# A Helical Minibinder Against BtrG, One Side Chain at a Time

We begin with a 65-residue minibinder that lays two helices against its target, the butirosin biosynthesis protein BtrG from Enterococcus.

Here is the starting design: SMTKEERKAILEIIIKALRKQIKYLKIKLQKLGMTGKNQAELDILEAALKAYKEEYARIEEELKQ

And here is the target: MNHELSKTLPLFTYGSLMENFFNYELYLKDRIKEKPQKARMKGELYHLDTKGYPALLPGSQWVYGEVLELLDFEQDIQVLDQLEGFNQGVPNEYHREKTTVYGWNETTQSYDRPLTAYVYRYAVEHDPTFEQHRILLATGDWRHYMEKNTTKTSEKQES

Predicted starting complex, target first:
Amino acid sequence: MNHELSKTLPLFTYGSLMENFFNYELYLKDRIKEKPQKARMKGELYHLDTKGYPALLPGSQWVYGEVLELLDFEQDIQVLDQLEGFNQGVPNEYHREKTTVYGWNETTQSYDRPLTAYVYRYAVEHDPTFEQHRILLATGDWRHYMEKNTTKTSEKQES
Amino acid sequence: SMTKEERKAILEIIIKALRKQIKYLKIKLQKLGMTGKNQAELDILEAALKAYKEEYARIEEELKQ
């Protein structure tokens, strides 16, 4: 029969909402059911150099991130929608969309656990400067990009 | 568990990204005449930046020992 007005789903993150980044610590650390799990999805990932955060667009390459479940979906997703500039009465900065993601399976050592999740896709149609500031992340991995591009003047000696 | 060196490296990434996002948000607020919700977001980010910079300084001091 009928369902909820807003379907509860996991969230796929690929930027500053990932574990050990500031928006995770500010908004997610104490609002999730379990520690985030590794996941990937099809797309095309960019870094927006002038803004300091990534943009996910549709595409056929792998984008690596995390999947998590919110403790109180209806309350918590509204906070994230505000953070991401979705449905705030002005042109969106991101669109919250449903997509298929593939969770990491420790037994098979592969991303073979499909699930439906929300993701924040960048509203590139509202960014006239996109081509001037985008950096394609060929690896699809914003964590790796930020690690390399924050420490490249100092060689990593310990890990 | 995370070592002090590993946390320091994470903080460098966080602080750099956060500074850029704060700069962008200030420009956005100035251009769009944004309301109390957006000022609250800026206040949150600036408080976080201050706290991360203090944590970074504490770790640097601890690493001298």

Helix 1 supplies most of the interface. Its I10, I13, I14, A17 and L18 gather around the target's N20, F21 and F22, where a loop runs into a helix. Farther along, the binder's K20, Q21 and Y24 meet the target's loop and strand from D49 to Y53. Helix 2 rests I44 and A48 against target L26, and Y52 against target F22 and E25.

Every structure and outcome we discuss comes from computational prediction, and none is measured. We compare each mutant with the best design so far, which we call the baseline.

## 1. A48V

Take the binder's A48, on helix 2, whose methyl group rests against target L26, and make it valine. Predicted affinity after A48V is greatly reduced.

The mutant settles into no reliable position on the target, so we have no contacts to read. Perhaps valine, which branches close to the backbone, is awkward in this helix. We keep alanine.

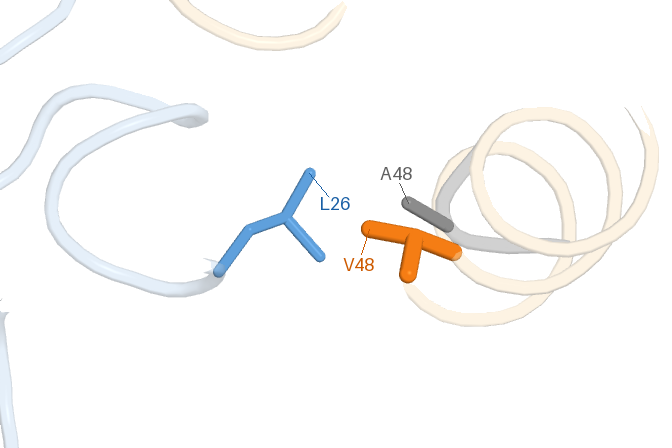
A48V beside target L26, with the old side chain in gray, the new one in orange and the target in blue. Only one of the repeated predictions is pictured each time, with dashes for its possible hydrogen bonds; the text goes by what most predictions agree on, which may be fewer bonds.

## 2. I14N

On helix 1, I14 lies against the target's N20, F21 and F22, and now it becomes asparagine. There is reason to expect that I14N makes binding much stronger.

Asparagine stays against both phenylalanines and hydrogen-bonds to the backbone of target N20 and F22. Elsewhere, binder Q21 settles against target G52, while binder A48 eases away from target L26. The likely lesson is that this oily-looking patch includes backbone groups that want a polar partner. I14N joins the baseline.

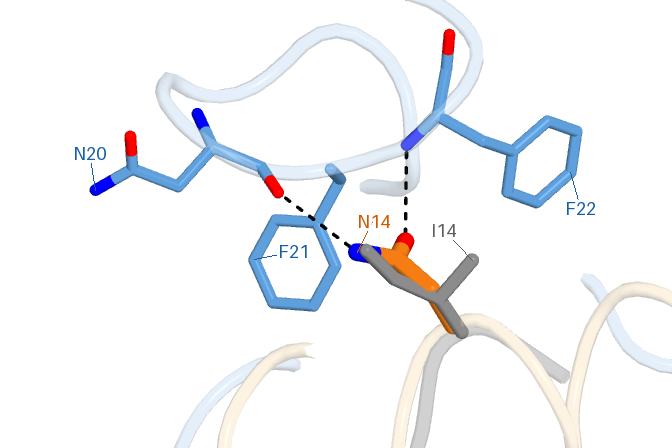
I14N with the target's N20, F21 and F22.

## 3. R19K

Next, lysine replaces R19, a helix 1 residue with no lasting contact with the target. The R19K mutant should bind about as avidly as the baseline.

Lysine finds no regular partner either, and the positive charge is preserved, so the target presumably sees little difference. Arginine stays.

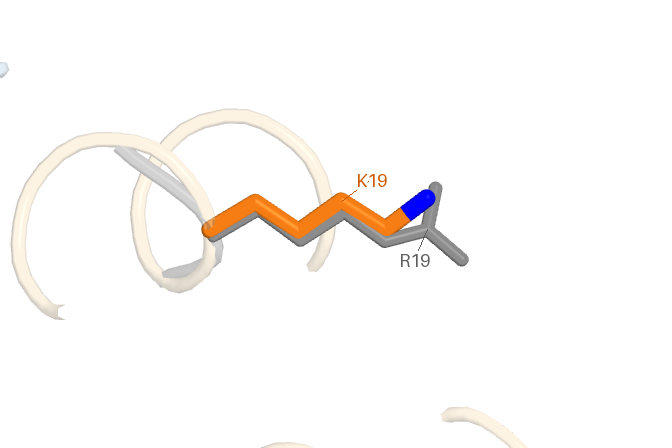
R19K, with no target residue near enough to draw.

## 4. K20R

Now the reverse swap, one position along. The binder's K20 forms a salt bridge with target D49, hydrogen-bonds to its backbone, and touches target T50 and G52. Computationally, the binder carrying K20R binds comparably to the baseline.

Arginine still meets T50 and G52, but the bonds to D49 go, and binder L45 loses touch with target F22. The contacts do not explain why this costs so little. We retain lysine.

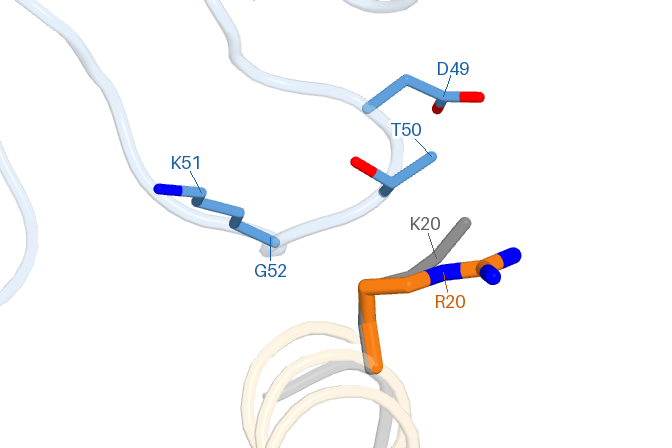
K20R alongside target D49, T50, K51 and G52.

## 5. I13F

I13, on helix 1, nestles among the target's F21, M146, E147 and T150. Suppose it becomes phenylalanine. The prediction is a much looser binder than the baseline.

The ring reaches F21, E147 and T150 but misses M146, although binder A48 returns to target L26. A flat, rigid ring probably fits this site less well than a branched aliphatic chain. Isoleucine remains.

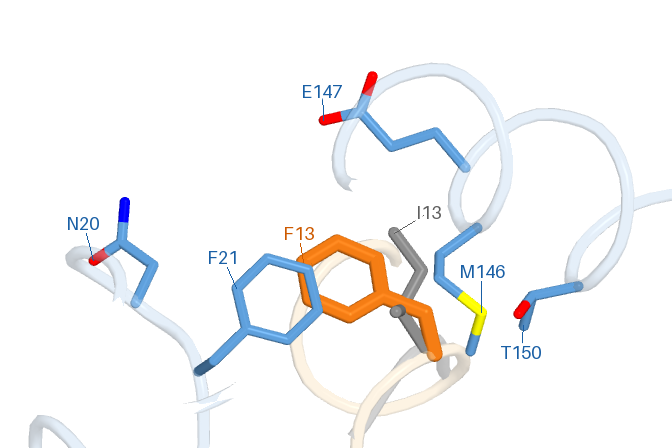
I13F among target N20, F21, M146, E147 and T150.

## 6. L18F

Here phenylalanine replaces L18, which leans from helix 1 onto target F22. Compared with the baseline, L18F is predicted to reduce affinity sharply.

The ring keeps F22 and adds target L26, and binder A17 also meets F22. But binder L45 leaves F22, and binder Q21 gives up target G52, backbone hydrogen bond included, for a bond to target N23. The extra bulk seems to disturb its neighbors, so we stay with leucine.

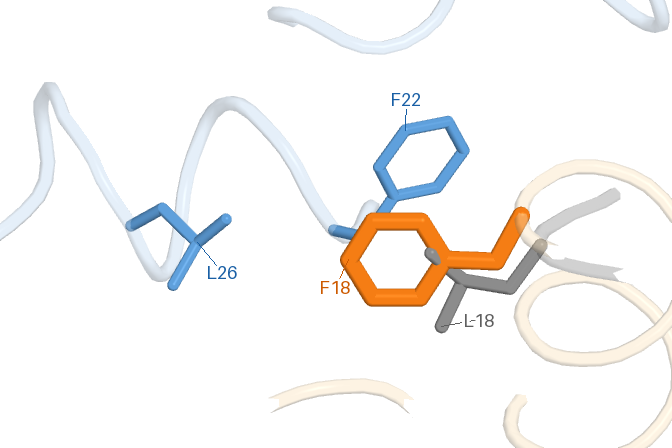
L18F next to target F22 and L26.

## 7. K20L

Back to the binder's K20, which bonds to target D49 and touches target T50 and G52. This time it becomes leucine. Modelled affinity after K20L is reduced.

Only the G52 contact survives. Remember that arginine also gives up the D49 bonds, with no clear penalty, so those alone cannot be the explanation. More plausibly, this loop prefers a long, positively charged side chain that can also reach T50. Lysine stays.

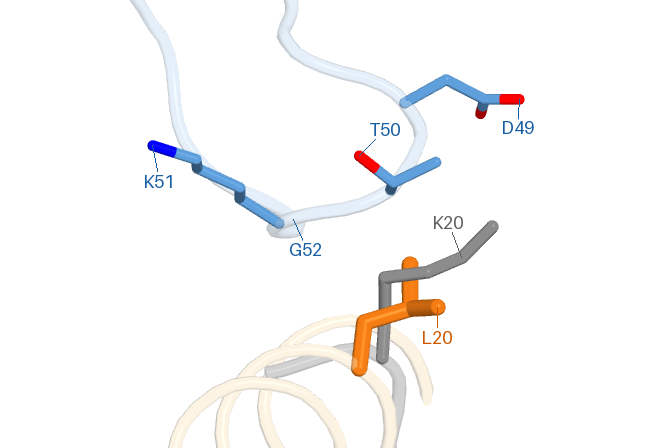
K20L with target D49, T50, K51 and G52.

## 8. I44W

Over on helix 2, I44 touches target L26, and the mutation puts tryptophan there. We have reason to expect that I44W makes binding far weaker.

Tryptophan touches the same leucine and gains no new partner. The contacts leave the drop unexplained, though so large a ring may be hard to accommodate. The baseline stands.

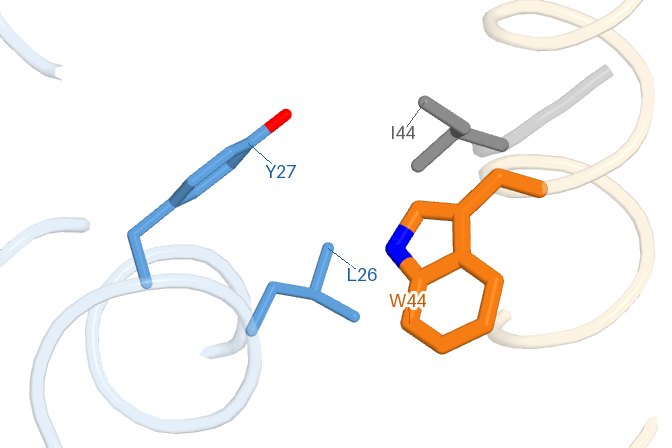
I44W near target L26 and Y27.

## 9. I13K

We return to the binder's I13, set among target F21, M146, E147 and T150, and substitute lysine. The I13K mutant should bind far less avidly than the baseline.

No dependable bound arrangement emerges. You might imagine lysine pairing with E147, but placing a charge beside F21 and M146 probably costs more than that could repay. We keep isoleucine.

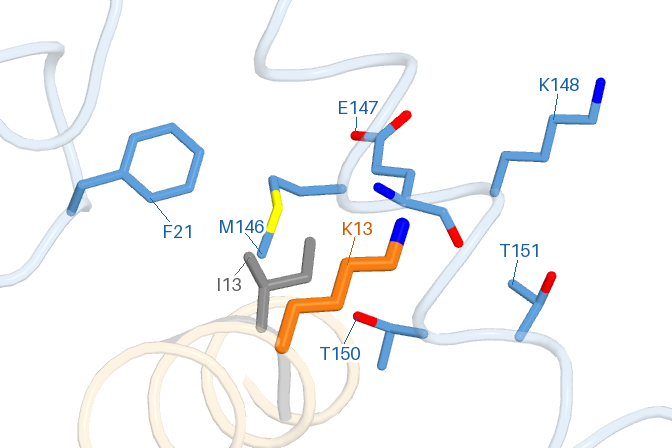
I13K overlaid on the baseline's pose, with target F21, M146, E147, K148, T150 and T151.

## 10. N14Q

The binder's N14 hydrogen-bonds to the backbone of target N20 and F22 and lies against target F21 and F22. Glutamine lengthens it by one methylene. In the computation, the N14Q binder compares very unfavorably with the baseline.

The backbone bonds and the F21 contact persist, but the snug contact with F22 is lost. Apparently the amide must also come on a side chain of suitable length. Asparagine remains.

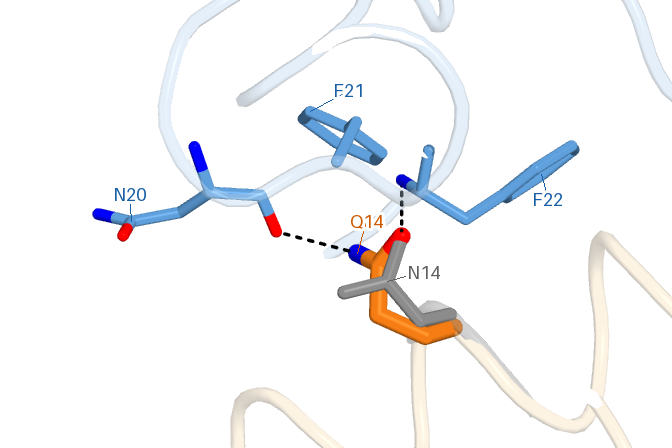
N14Q beside target N20, F21 and F22.

## 11. A48W

In the present baseline, A48 on helix 2 only grazes target L26. With tryptophan in its place, the prediction is a looser binder.

Tryptophan reaches target E25 and L26, while binder L45 comes off target F22. Valine and tryptophan, tried on different baselines, both suggest that a small residue suits this spot, though size alone cannot explain why valine's penalty is larger. Alanine stays.

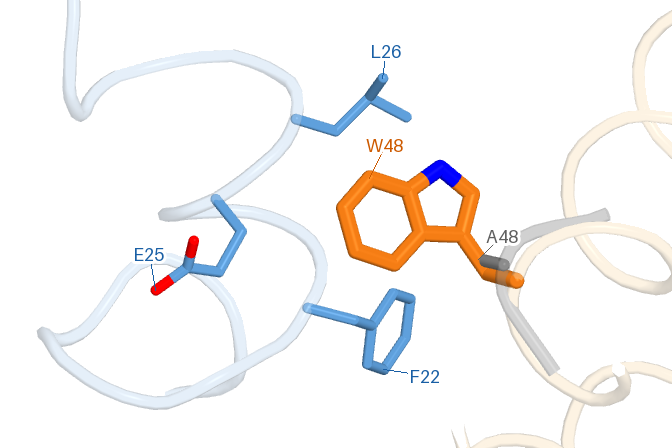
A48W with target F22, E25 and L26.

## 12. L29G

L29 sits toward the far end of helix 1, with no persistent target contact, and it becomes glycine. Compared with the baseline, L29G is predicted to enhance affinity.

Glycine makes no persistent contact either, but binder A17 now rests on target F22. Since glycine usually destabilizes a helix, this is surprising. A small adjustment in how the helix sits is possible, but the contacts do not establish a cause. We carry L29G forward with I14N.

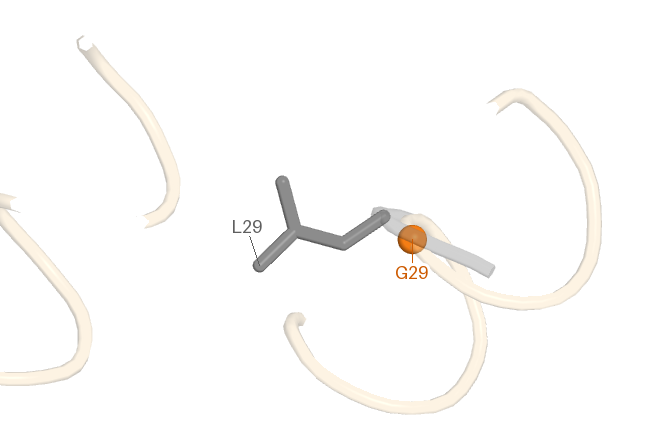
L29G, with no target residue close enough to show.

## 13. Y24Q

Now glutamine replaces Y24, the helix 1 tyrosine lying along target K51. Predicted affinity after Y24Q is reduced.

Glutamine still touches K51, and binder I10 picks up target F21. However, binder Q21 loses its hold on target G52 and Y53, including the backbone hydrogen bond. The aromatic ring may help keep this stretch of helix seated, and we retain it.

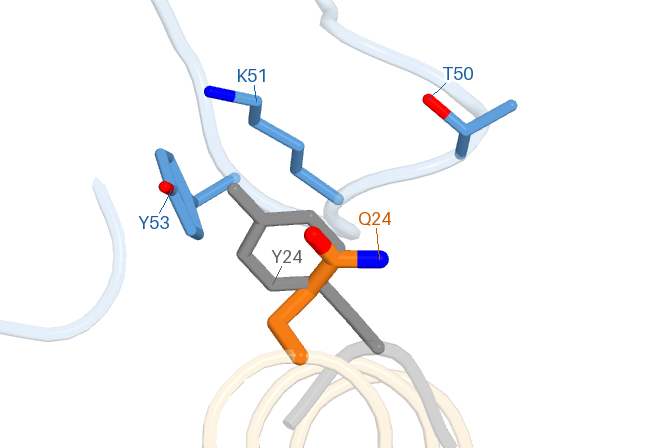
Y24Q alongside target T50, K51 and Y53.

## 14. A17L

In the middle of helix 1, A17 touches target F22. The mutation enlarges it to leucine. There is reason to expect that A17L makes binding stronger.

Leucine reaches the target's F21, F22, G52, W142 and M146, probably filling a hydrophobic hollow that alanine leaves open. There are trades: binder I44 leaves target L26, and binder K20 now lies against target D49, losing its bond to that backbone and its contact with G52. A17L enters the baseline.

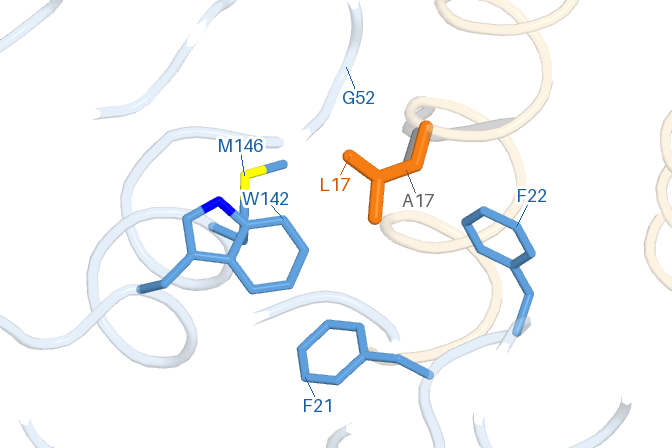
A17L among target F21, F22, G52, W142 and M146.

## 15. I10E

Earlier in helix 1, I10 rests on the target's loop residues N20 and F21. Here it becomes glutamate. Computationally, the binder carrying I10E binds less favorably than the baseline.

Glutamate stays against N20 and hydrogen-bonds to it, but leaves F21. Target E25 also loses its salt bridge with binder R7 and its hydrogen bond with binder Y52. The new negative charge may compete for R7 or repel E25. Isoleucine stays.

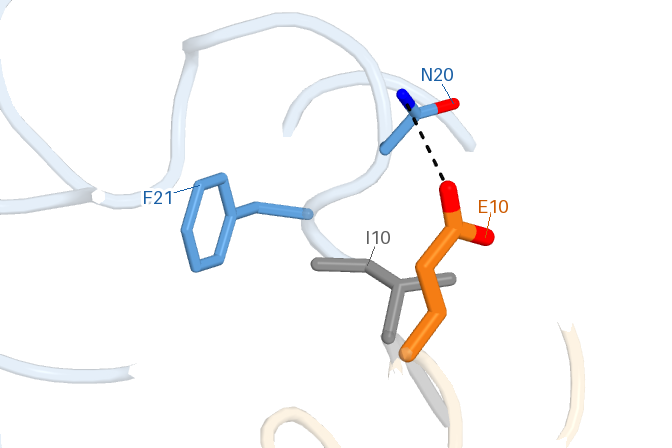
I10E next to target N20 and F21.

## 16. N14Y

Consider the binder's N14 again, bonded to the backbone of target N20 and F22 and tucked against target F21 and F22. With tyrosine there, the prediction is a far looser binder than the baseline.

This mutant cannot be placed on the target with any certainty. Presumably the ring is too large and cannot reproduce the short amide's hydrogen bonds. We keep asparagine.

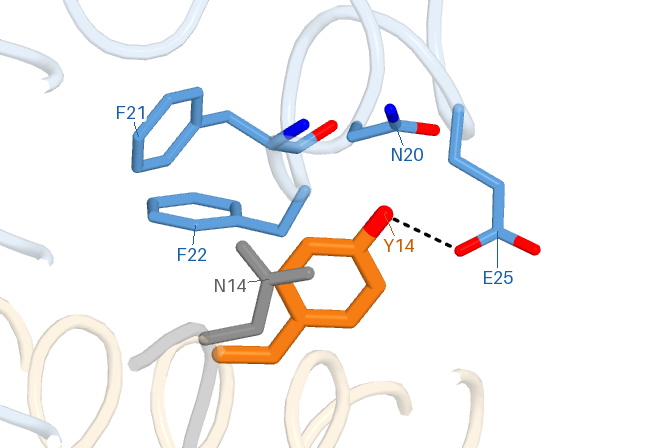
N14Y with target N20, F21, F22 and E25.

## What BtrG asks of a binder

The best design in the series is I14N+A17L+L29G. It is predicted to bind far more strongly than the start, and its interface is modelled with confidence.

Here is its sequence: SMTKEERKAILEINIKLLRKQIKYLKIKGQKLGMTGKNQAELDILEAALKAYKEEYARIEEELKQ

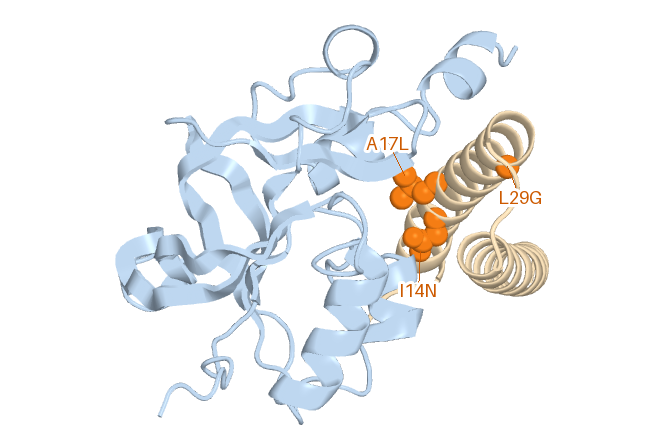
The whole final complex, with the target in pale blue, the binder in pale orange and the side chains that differ from the start as orange spheres.

The predictions favor a helix fitted closely around the target's F21 and F22. At binder position 14 they favor asparagine, which bonds to the target's backbone while touching both rings; isoleucine, glutamine and tyrosine all fall far behind. Around it they favor aliphatic side chains: isoleucine at 10 and 13, leucine at 18, and leucine at 17 reaching toward target W142 and M146.

Polar contacts border this core in the modelled complex. Binder R7 and Y52 engage target E25, binder K16 bonds to the backbone of target N149, and binder Q21 to that of target G52. The predictions accept lysine or arginine at binder position 20, near target D49, and prefer tyrosine to glutamine at 24, against target K51. They also prefer glycine to leucine at 29, for reasons that remain unclear.

What they disfavor on the binder is charge against the hydrophobic patch, as with glutamate at 10 or lysine at 13, along with aromatic bulk at 13, 14, 18 or 44 and enlargement of A48. Among these mutants, a larger side chain is predicted to pay only at 17, where the target appears to have room for it.